The target is a DUF493 domain-containing protein from Bacteroidota.

Target sequence: MKDVFEGLKEKLQDQEWPAVYFFKFVCPNDNETVAKVVAHFNEESEIEYHNSRTGKYVSVSVKELMLDVDSIIDIYQKVATIKGVIAL

Starting nanobody, numbered sequentially along the chain: QLQLVESGGGLVQAGGSMRLSCAASGFTLKYYVGWHRQAPGKQRELVAKIELGVTFYDDSVKGRFTISRDNTKNTVYLQMNSLKVEDTAVYYCAALDITIDDDALYWGQGTQVTVSS

The predicted pose of the binder on its target:
Amino acid sequence: MKDVFEGLKEKLQDQEWPAVYFFKFVCPNDNETVAKVVAHFNEESEIEYHNSRTGKYVSVSVKELMLDVDSIIDIYQKVATIKGVIAL
Amino acid sequence: QLQLVESGGGLVQAGGSMRLSCAASGFTLKYYVGWHRQAPGKQRELVAKIELGVTFYDDSVKGRFTISRDNTKNTVYLQMNSLKVEDTAVYYCAALDITIDDDALYWGQGTQVTVSS
């Protein structure tokens, strides 16, 4: 099965690792959905939340030290299974 | 003021083709754009998207549908080929508006696509 993130992986491999990586997701404003996203990050990670103007969505921003590209892609693949979540 | 307006829907025979357009006003299509559809009595489902610079297609439309974006016209398209009766639905475009004060997914009002046998 081909990895749909292969193009992104190639772009990220042009950078030096380890490095701090900024993740940002826009989620339906639903506690279960947000919890599924956050569960993929260390409990000590710096996480910021921003509600949309209407309250229908919440963005989840995570700053985390990533050792390599494969670990970043793994997170994107896992979050891609969560309905309604958009990665930036 | 922020609007997504779909157009291009209508009636088409099975095996035919149709192109949907979605024009944005009040914000720039930059990050996420997607097409979803909702058949009567069903939940809205993703059809195609551009996310993280990567295109994705639901398995039911892969090889038949193509999503594209024209940044000069601030418009996203869905080219639908080899249409089937099961493609009948209201098609919605979605786009992410990123501002300092609002990170929100916006939806158009939808355009009906009806595929007859």
């Amino acid at each position: 099965m081909k990895d749909v993130f292969e193009g992104l992986k190639e772009k990220l491999q042009d950078q030096e690792w380890p490095a701090v990586y900024f993740f940002k997701f826009v989620c339906p404003n639903d506690n279960e959905t947000v919890a599924k996203v956050v569960a993929h990050f260390n409990e000590e990670s710096e996480i910021e939340y921003h509600n949309s103007r209407t309250g229908k969505y919440v963005s989840v921003s995570v700053k985390e030290l990533m050792l390599d590209v494969d670990s970043i892609i793994d997170i994107y693949q896992k979050v891609a299974t969560i309905k309604g979540v958009i990665a930036l | 003021q922020l609007q997504l307006v779909e157009s291009g829907g209508g009636l088409v025979q099975a095996g035919g083709s149709m192109r949907l357009s979605c024009a944005a006003s009040g914000f720039t299509l930059k990050y996420y754009v997607g097409w979803h559809r909702q058949a009567p009595g069903k939940q809205r489902e993703l059809v195609a998207k551009i996310e993280l610079g990567v295109t994705f297609y639901d398995d039911s439309v892969k090889g038949r549908f193509t999503i594209s974006r024209d940044n000069t016209k601030n418009t996203v398209y869905l080219q639908m080929n080899s249409l089937k009766v099961e493609d009948t639905a209201v098609y919605y475009c979605a786009a992410l508006d990123i501002t300092i004060d609002d990170d929100a997914l916006y939806w158009g009002q939808g355009t009906q696509v009806t595929v007859s046998s």

All structures and binding effects here are computed predictions that would need confirming by experiment.

## Candidate 1

Q: Would Tyr32→His/Glu51→Tyr bind more weakly or more strongly than the starting nanobody, our initial template?

A: More weakly, by prediction. In the template, Tyr32 in CDR1 rests against target Ile86, and Glu51 in CDR2 hydrogen-bonds to the backbone of target Ala87. The candidate cannot be placed reliably, so its contacts are unknown.

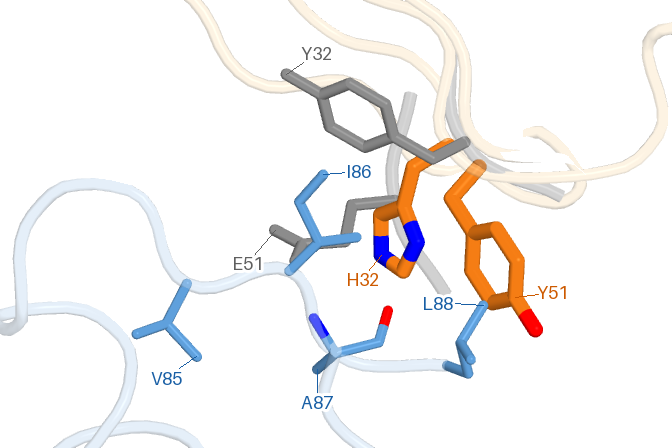
Tyr32→His/Glu51→Tyr laid onto the template's pose near target Val85, Ile86, Ala87 and Leu88, with old side chains gray, new ones orange and target residues blue. Each close-up shows one of several predicted models, with close polar atoms joined by dashes; the discussion ignores those that don't recur across predictions.

## Candidate 2

Q: Does binding survive Leu52→Ile/Val54→Thr intact?

A: No, it is predicted to weaken. In CDR2, Leu52 nestles against target Tyr76, Ala87 and Leu88, while Val54 meets target Val4. Altered branching and an added hydroxyl may suit these nonpolar contacts poorly, but no dependable pose supports that inference.

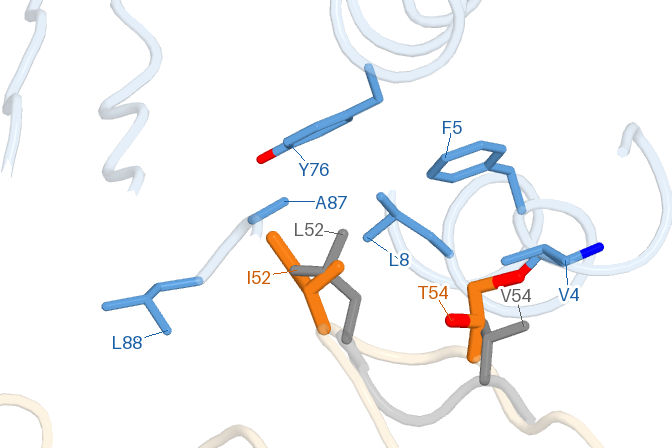
Leu52→Ile/Val54→Thr near target Val4, Tyr76, Ala87 and Leu88.

## Candidate 3

Q: Is binding enhanced by Asp103→Phe/Ala104→Glu?

A: Yes, predicted binding is greatly enhanced. In CDR3, Asp103 gives up a salt bridge to target Lys24 and a hydrogen bond to target Ser59. Phe103 instead spreads over target Val26, Asn51, Ser52, Tyr57, Val58 and Ser59, and pairs backbones with target Arg53.

Where Ala104 only touches target Tyr57, Glu104 adds hydrogen bonds to the target's Ser52–Thr54 loop. The ring probably buries more surface while the carboxylate secures the loop, though their contributions cannot be separated here. This becomes the template.

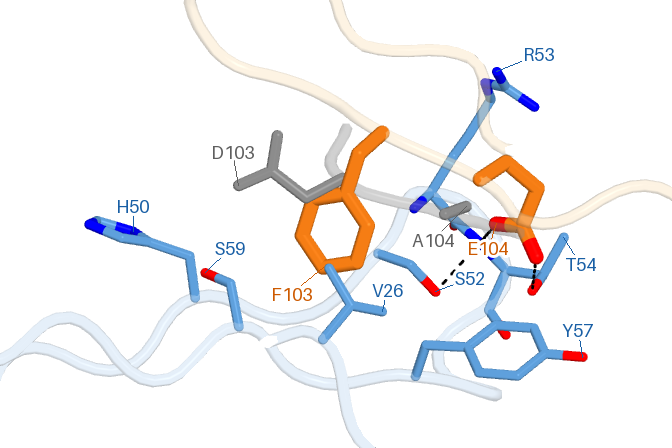
Asp103→Phe/Ala104→Glu near target Val26, Ser52, Arg53, Thr54, Tyr57 and Ser59.

## Candidate 4

Q: How is binding affected by Glu51→Met?

A: Negatively, as modelled. Methionine lies against target Ala87 and Leu88 but loses glutamate's hydrogen bond to the Ala87 backbone. Nonpolar contact apparently fails to make up for that bond.

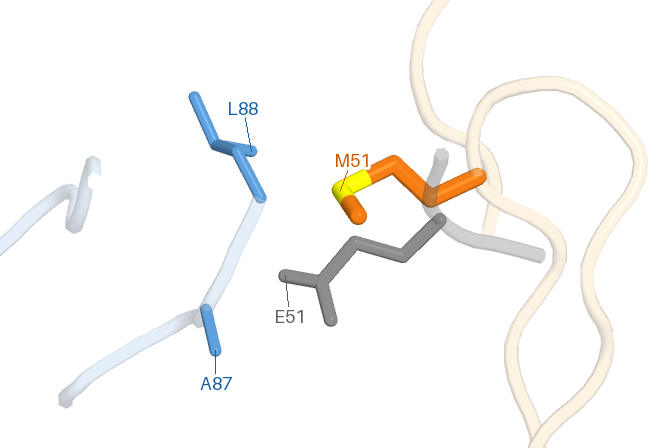
Glu51→Met near target Ala87 and Leu88, with the old binder laid onto the new pose.

## Candidate 5

Q: Can I introduce Asp102→Glu/Glu104→Asp without losing binding?

A: No, predicted binding drops sharply. Glu102 keeps the salt bridge to target Arg53 but loses the hydrogen bond to its backbone, and binder Tyr106 also releases that arginine. The shorter Asp104 only grazes target Ser52, Thr54 and Tyr57. Together, the mutations seem to unravel the loop's hydrogen-bond network.

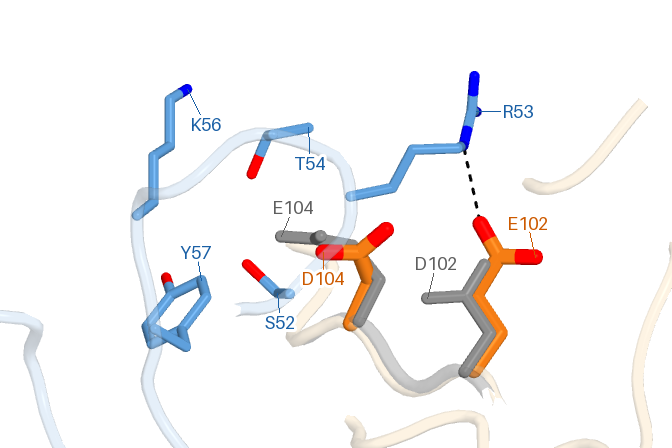
Asp102→Glu/Glu104→Asp near target Ser52, Arg53, Thr54 and Tyr57.

## Candidate 6

Q: In which direction, if any, does Tyr32→Gly move binding?

A: Steeply downward, by prediction. Glycine removes the ring that covers target Ile86, and no reliable pose remains. The lost packing is a likely cause, perhaps compounded by a more flexible backbone.

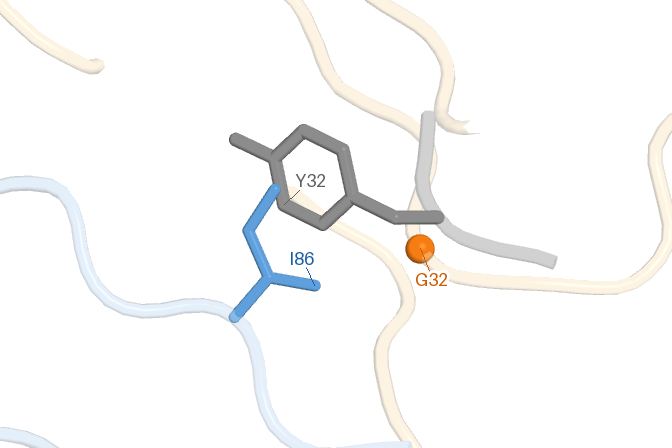
Tyr32→Gly beside target Ile86.

## Candidate 7

Q: Would Ile100→Pro bind more weakly than the template, or more strongly?

A: More strongly, as computed. Neither residue keeps in contact with the target, so the effect looks indirect: proline may stiffen CDR3 in a useful shape. Binder Asp97 gains a salt bridge to target Arg53 and Glu104 now leans on that arginine, although Asp102 loses its hydrogen bond to the arginine's backbone. This becomes the template.

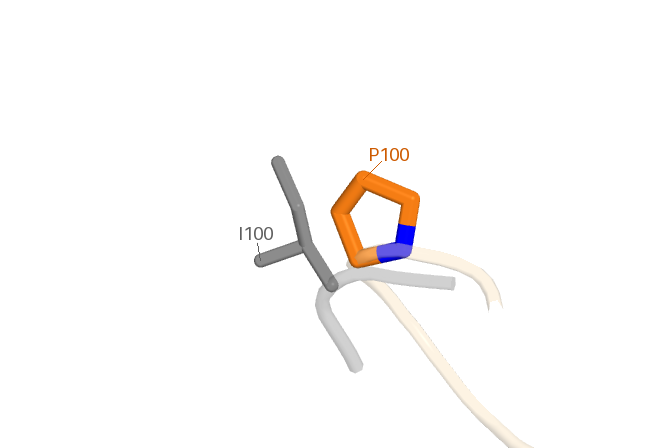
Ile100→Pro, with no target residue close enough to draw.

## Candidate 8

Q: Does binding survive Val54→Leu/Glu104→Asp intact?

A: Yes, predicted binding is about the same. Leu54 reaches target Phe5 as well as Val4, and binder Phe56 joins it. Asp104 still hydrogen-bonds to target Ser52 and Thr54 but misses the Arg53 backbone. A gain and a loss may cancel, and the template stays.

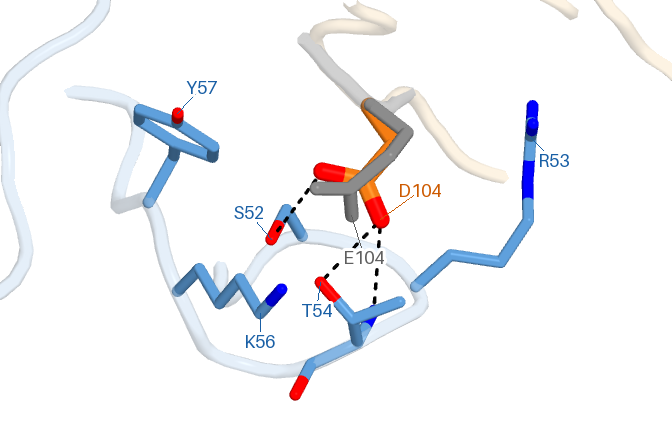
Glu104→Asp near target Ser52, Arg53 and Thr54.

## Candidate 9

Q: Is binding enhanced by Glu104→Asn/Tyr106→Thr?

A: No, it is predicted to be greatly diminished. Neutral, shorter Asn104 abandons the target's Ser52–Thr54 loop and merely brushes Tyr57, while Thr106 loses tyrosine's hydrogen bond to target Arg53. Binder Asp97 and Phe103 lose their bonds to that arginine too, suggesting a broad loosening of CDR3 that new contacts elsewhere cannot offset.

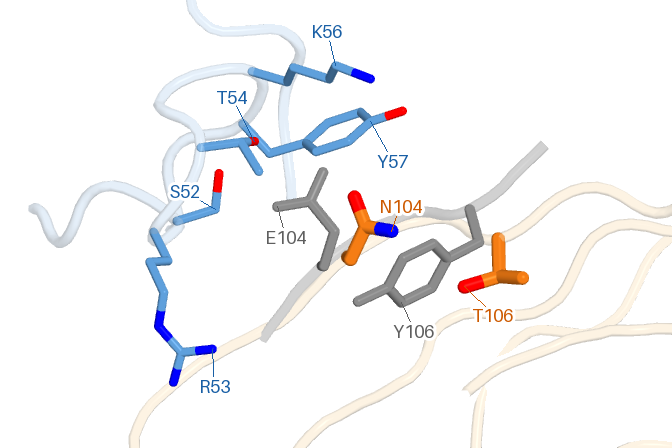
Glu104→Asn/Tyr106→Thr near target Ser52, Arg53, Thr54 and Tyr57.

## Candidate 10

Q: How is binding affected by Tyr31→Asp/Val54→Leu?

A: Positively, as modelled. In CDR1, Tyr31 has no lasting contact and Asp31 only skims target Leu88. The longer Leu54 again extends from target Val4 to Phe5, with binder Phe56 alongside. Better coverage of this hydrophobic patch is a plausible reason, but neither mutation is tested alone. Both enter the template.

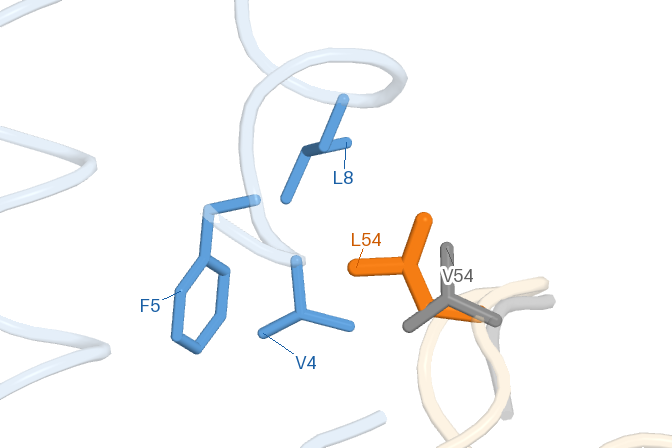
Val54→Leu near target Val4, Phe5 and Leu8.

## Candidate 11

Q: Can I introduce Glu51→Leu without losing binding?

A: No, expect a large drop. Leucine touches target Leu88, but its side chain cannot hydrogen-bond to the Ala87 backbone. The pose shifts, binder Leu52 leaves target Tyr76 and Ala87, and binder Asp59 approaches the like-charged target Asp3. Glu51 appears to keep the interface aligned.

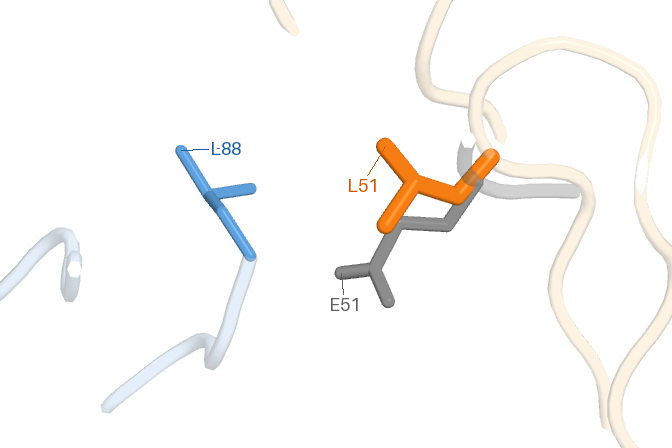
Glu51→Leu beside target Leu88, with the old binder laid onto the new pose.

## Candidate 12

Q: In which direction, if any, does Asp102→Glu move binding?

A: Neither way, by prediction. Either acid forms a salt bridge with target Arg53, which seems sufficient even though binder Asp97 loses its own. Candidate 5's decline may therefore reflect Asp104, the combination or the earlier template. Asp102 stays.

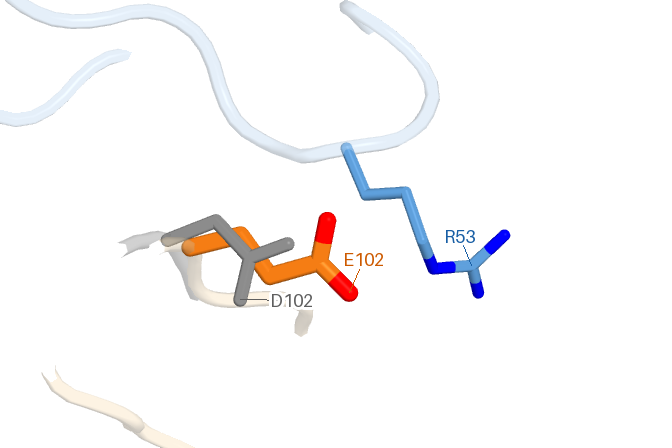
Asp102→Glu beside target Arg53.

## Candidate 13

Q: Would Phe103→Asp/Leu105→Val bind more weakly than the template, or more strongly?

A: More weakly, as computed. Asp103 recovers the salt bridge to target Lys24 but gives up much of the ring's packing and the backbone bond to target Arg53. Val105 still meets target Tyr57 but, unlike leucine, misses Ile86. The lost surface probably outweighs the restored charge pair.

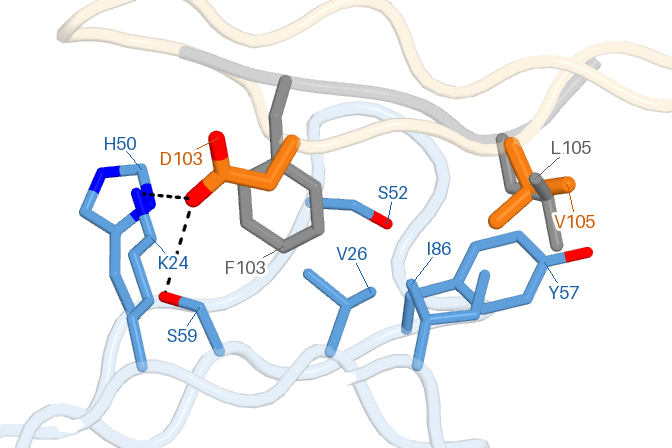
Phe103→Asp/Leu105→Val near target Lys24, Val26, Tyr57, Ser59 and Ile86.

## Candidate 14

Q: Does binding survive Leu96→Val intact?

A: Yes, it is expected to hold steady. The smaller CDR3 residue loses target Val26 but retains Ile86 and Leu88. Binder Leu52 and Leu54 pick up target Leu8, which may compensate. The template keeps Leu96.

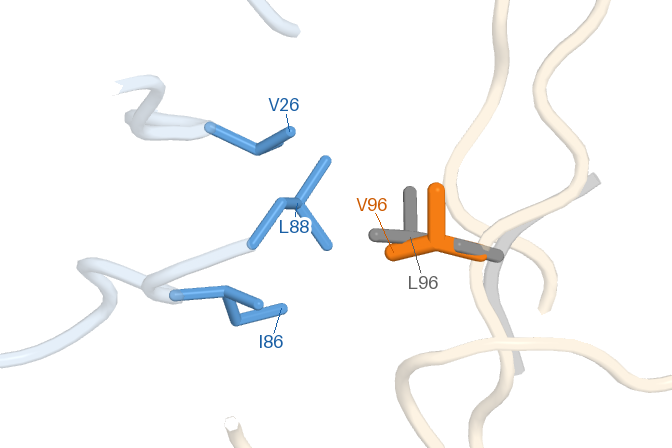
Leu96→Val near target Val26, Ile86 and Leu88.

## Candidate 15

Q: Is binding enhanced by Glu51→Phe?

A: No, predicted binding is greatly diminished. The ring rests on target Leu88 and the pose shifts, pulling binder Leu52 off target Tyr76 and Ala87. Binder Lys49 now hydrogen-bonds to the target's Ala87 backbone, yet apparently cannot replace glutamate's bond there.

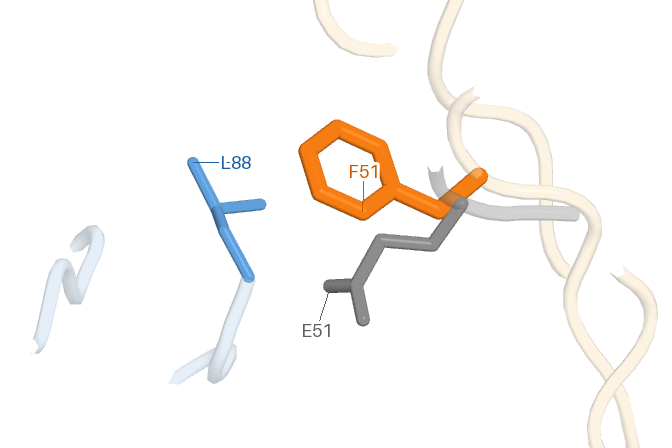
Glu51→Phe beside target Leu88, with the old binder laid onto the new pose.

## Candidate 16

Q: How is binding affected by Tyr32→Arg/Asp102→Tyr?

A: Very negatively, as modelled. A charged chain replaces the ring on target Ile86, and a neutral ring replaces an acid paired with target Arg53. Either could be costly, and without a trustworthy pose the new contacts are unknown.

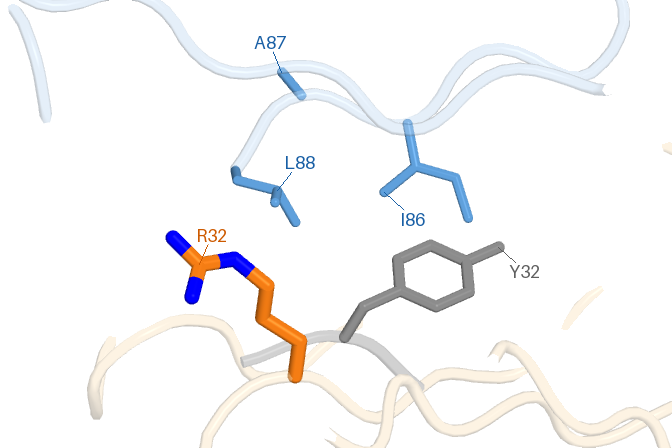
Tyr32→Arg near target Ile86, Ala87 and Leu88.

## Candidate 17

Q: Can I introduce Leu52→Trp/Phe56→Val without losing binding?

A: No, expect a steep loss. Whereas Leu52 fits against target Tyr76, Ala87 and Leu88, Trp52 scarcely reaches Leu88, and neighboring binder Glu51 loses its hydrogen bond. Val56 keeps target Val4 but loses Phe5. Excess bulk at one position and too little at the other may both contribute.

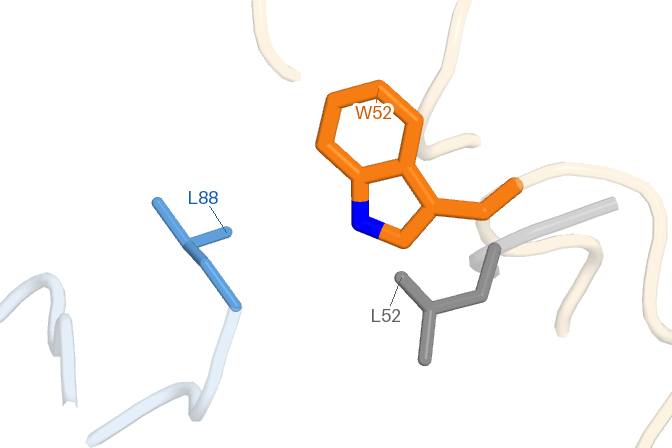
Leu52→Trp beside target Leu88, with the old binder laid onto the new pose.

## Candidate 18

Q: In which direction, if any, does Tyr32→Phe/Thr55→Phe move binding?

A: No real change is predicted. Phe32 covers target Ile86 as tyrosine does, suggesting that the hydroxyl is dispensable. CDR2 position 55 only grazes target Val4 with either side chain. The template stays.

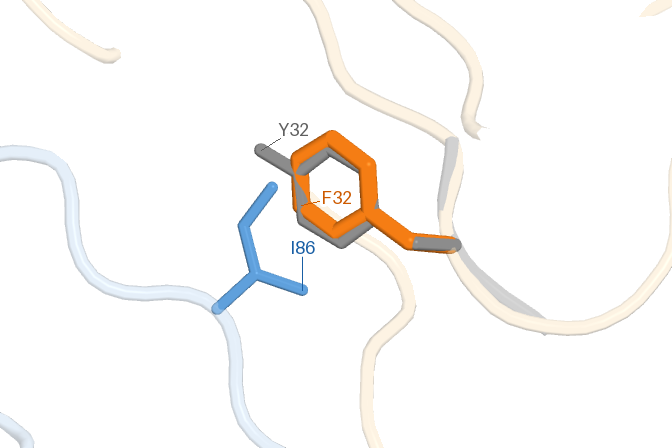
Tyr32→Phe beside target Ile86.

## Candidate 19

Q: Would Leu54→Met/Glu104→Asp bind more weakly than the template, or more strongly?

A: More weakly, by prediction. Met54 keeps target Val4 and Phe5 and adds Leu8, but Asp104 loses contact with target Tyr57 and the hydrogen bond to the Arg53 backbone. A cost from the shorter acid would fit candidates 5 and 8, though methionine may share responsibility.

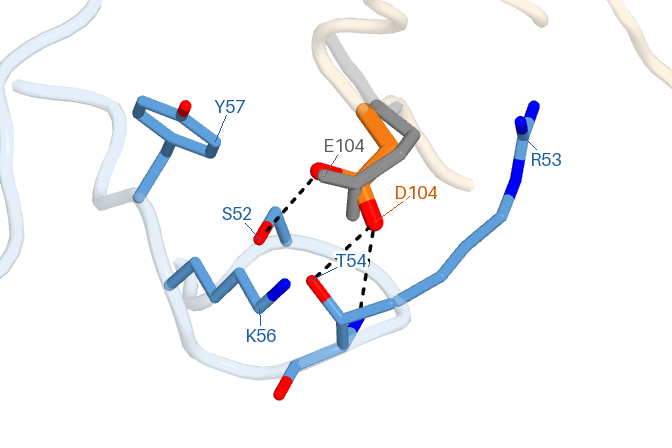
Glu104→Asp near target Ser52, Arg53, Thr54 and Tyr57.

## What the predictions favor

The best design is candidate 10, carrying Tyr31→Asp/Val54→Leu/Ile100→Pro/Asp103→Phe/Ala104→Glu, and it is predicted to bind far better than the start.

Final sequence: QLQLVESGGGLVQAGGSMRLSCAASGFTLKDYVGWHRQAPGKQRELVAKIELGLTFYDDSVKGRFTISRDNTKNTVYLQMNSLKVEDTAVYYCAALDITPDDFELYWGQGTQVTVSS

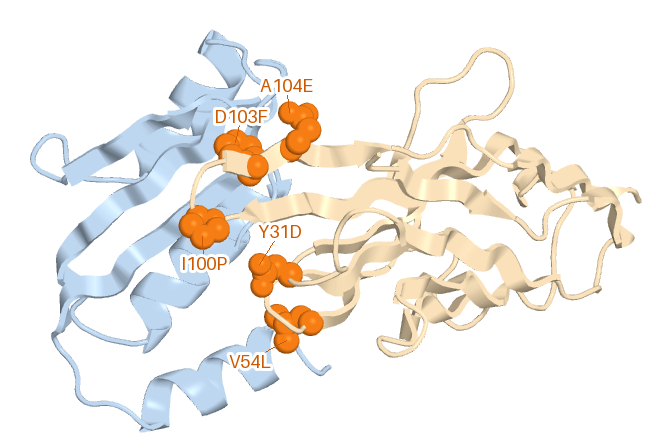
The final complex, with the target pale blue, the binder pale orange and side chains that differ from the start as orange spheres.

Around the target's Ser52–Thr54 loop and adjoining strands, the predictions favor a CDR3 with an aromatic Phe103 for broad packing and a Glu104 long enough to hydrogen-bond across the loop. Target Arg53 is served by binder Asp97, Tyr106 and either acid at 102, with Pro100 apparently helping indirectly.

On the target's Ile86–Leu88 stretch, they favor a binder with tyrosine or phenylalanine at 32, glutamate at 51 to bond with the backbone, leucines at 52 and 105, and leucine or valine at 96. Binder Leu54 and Phe56 supply hydrophobic cover for target Val4 and Phe5.

They argue against hydrophobic replacements for binder Glu51 and against stripping the ring from position 32. Less certainly, since the evidence comes from paired mutations, they also discourage reshaping Leu52, shortening Glu104 or trading Phe103 for a small acid.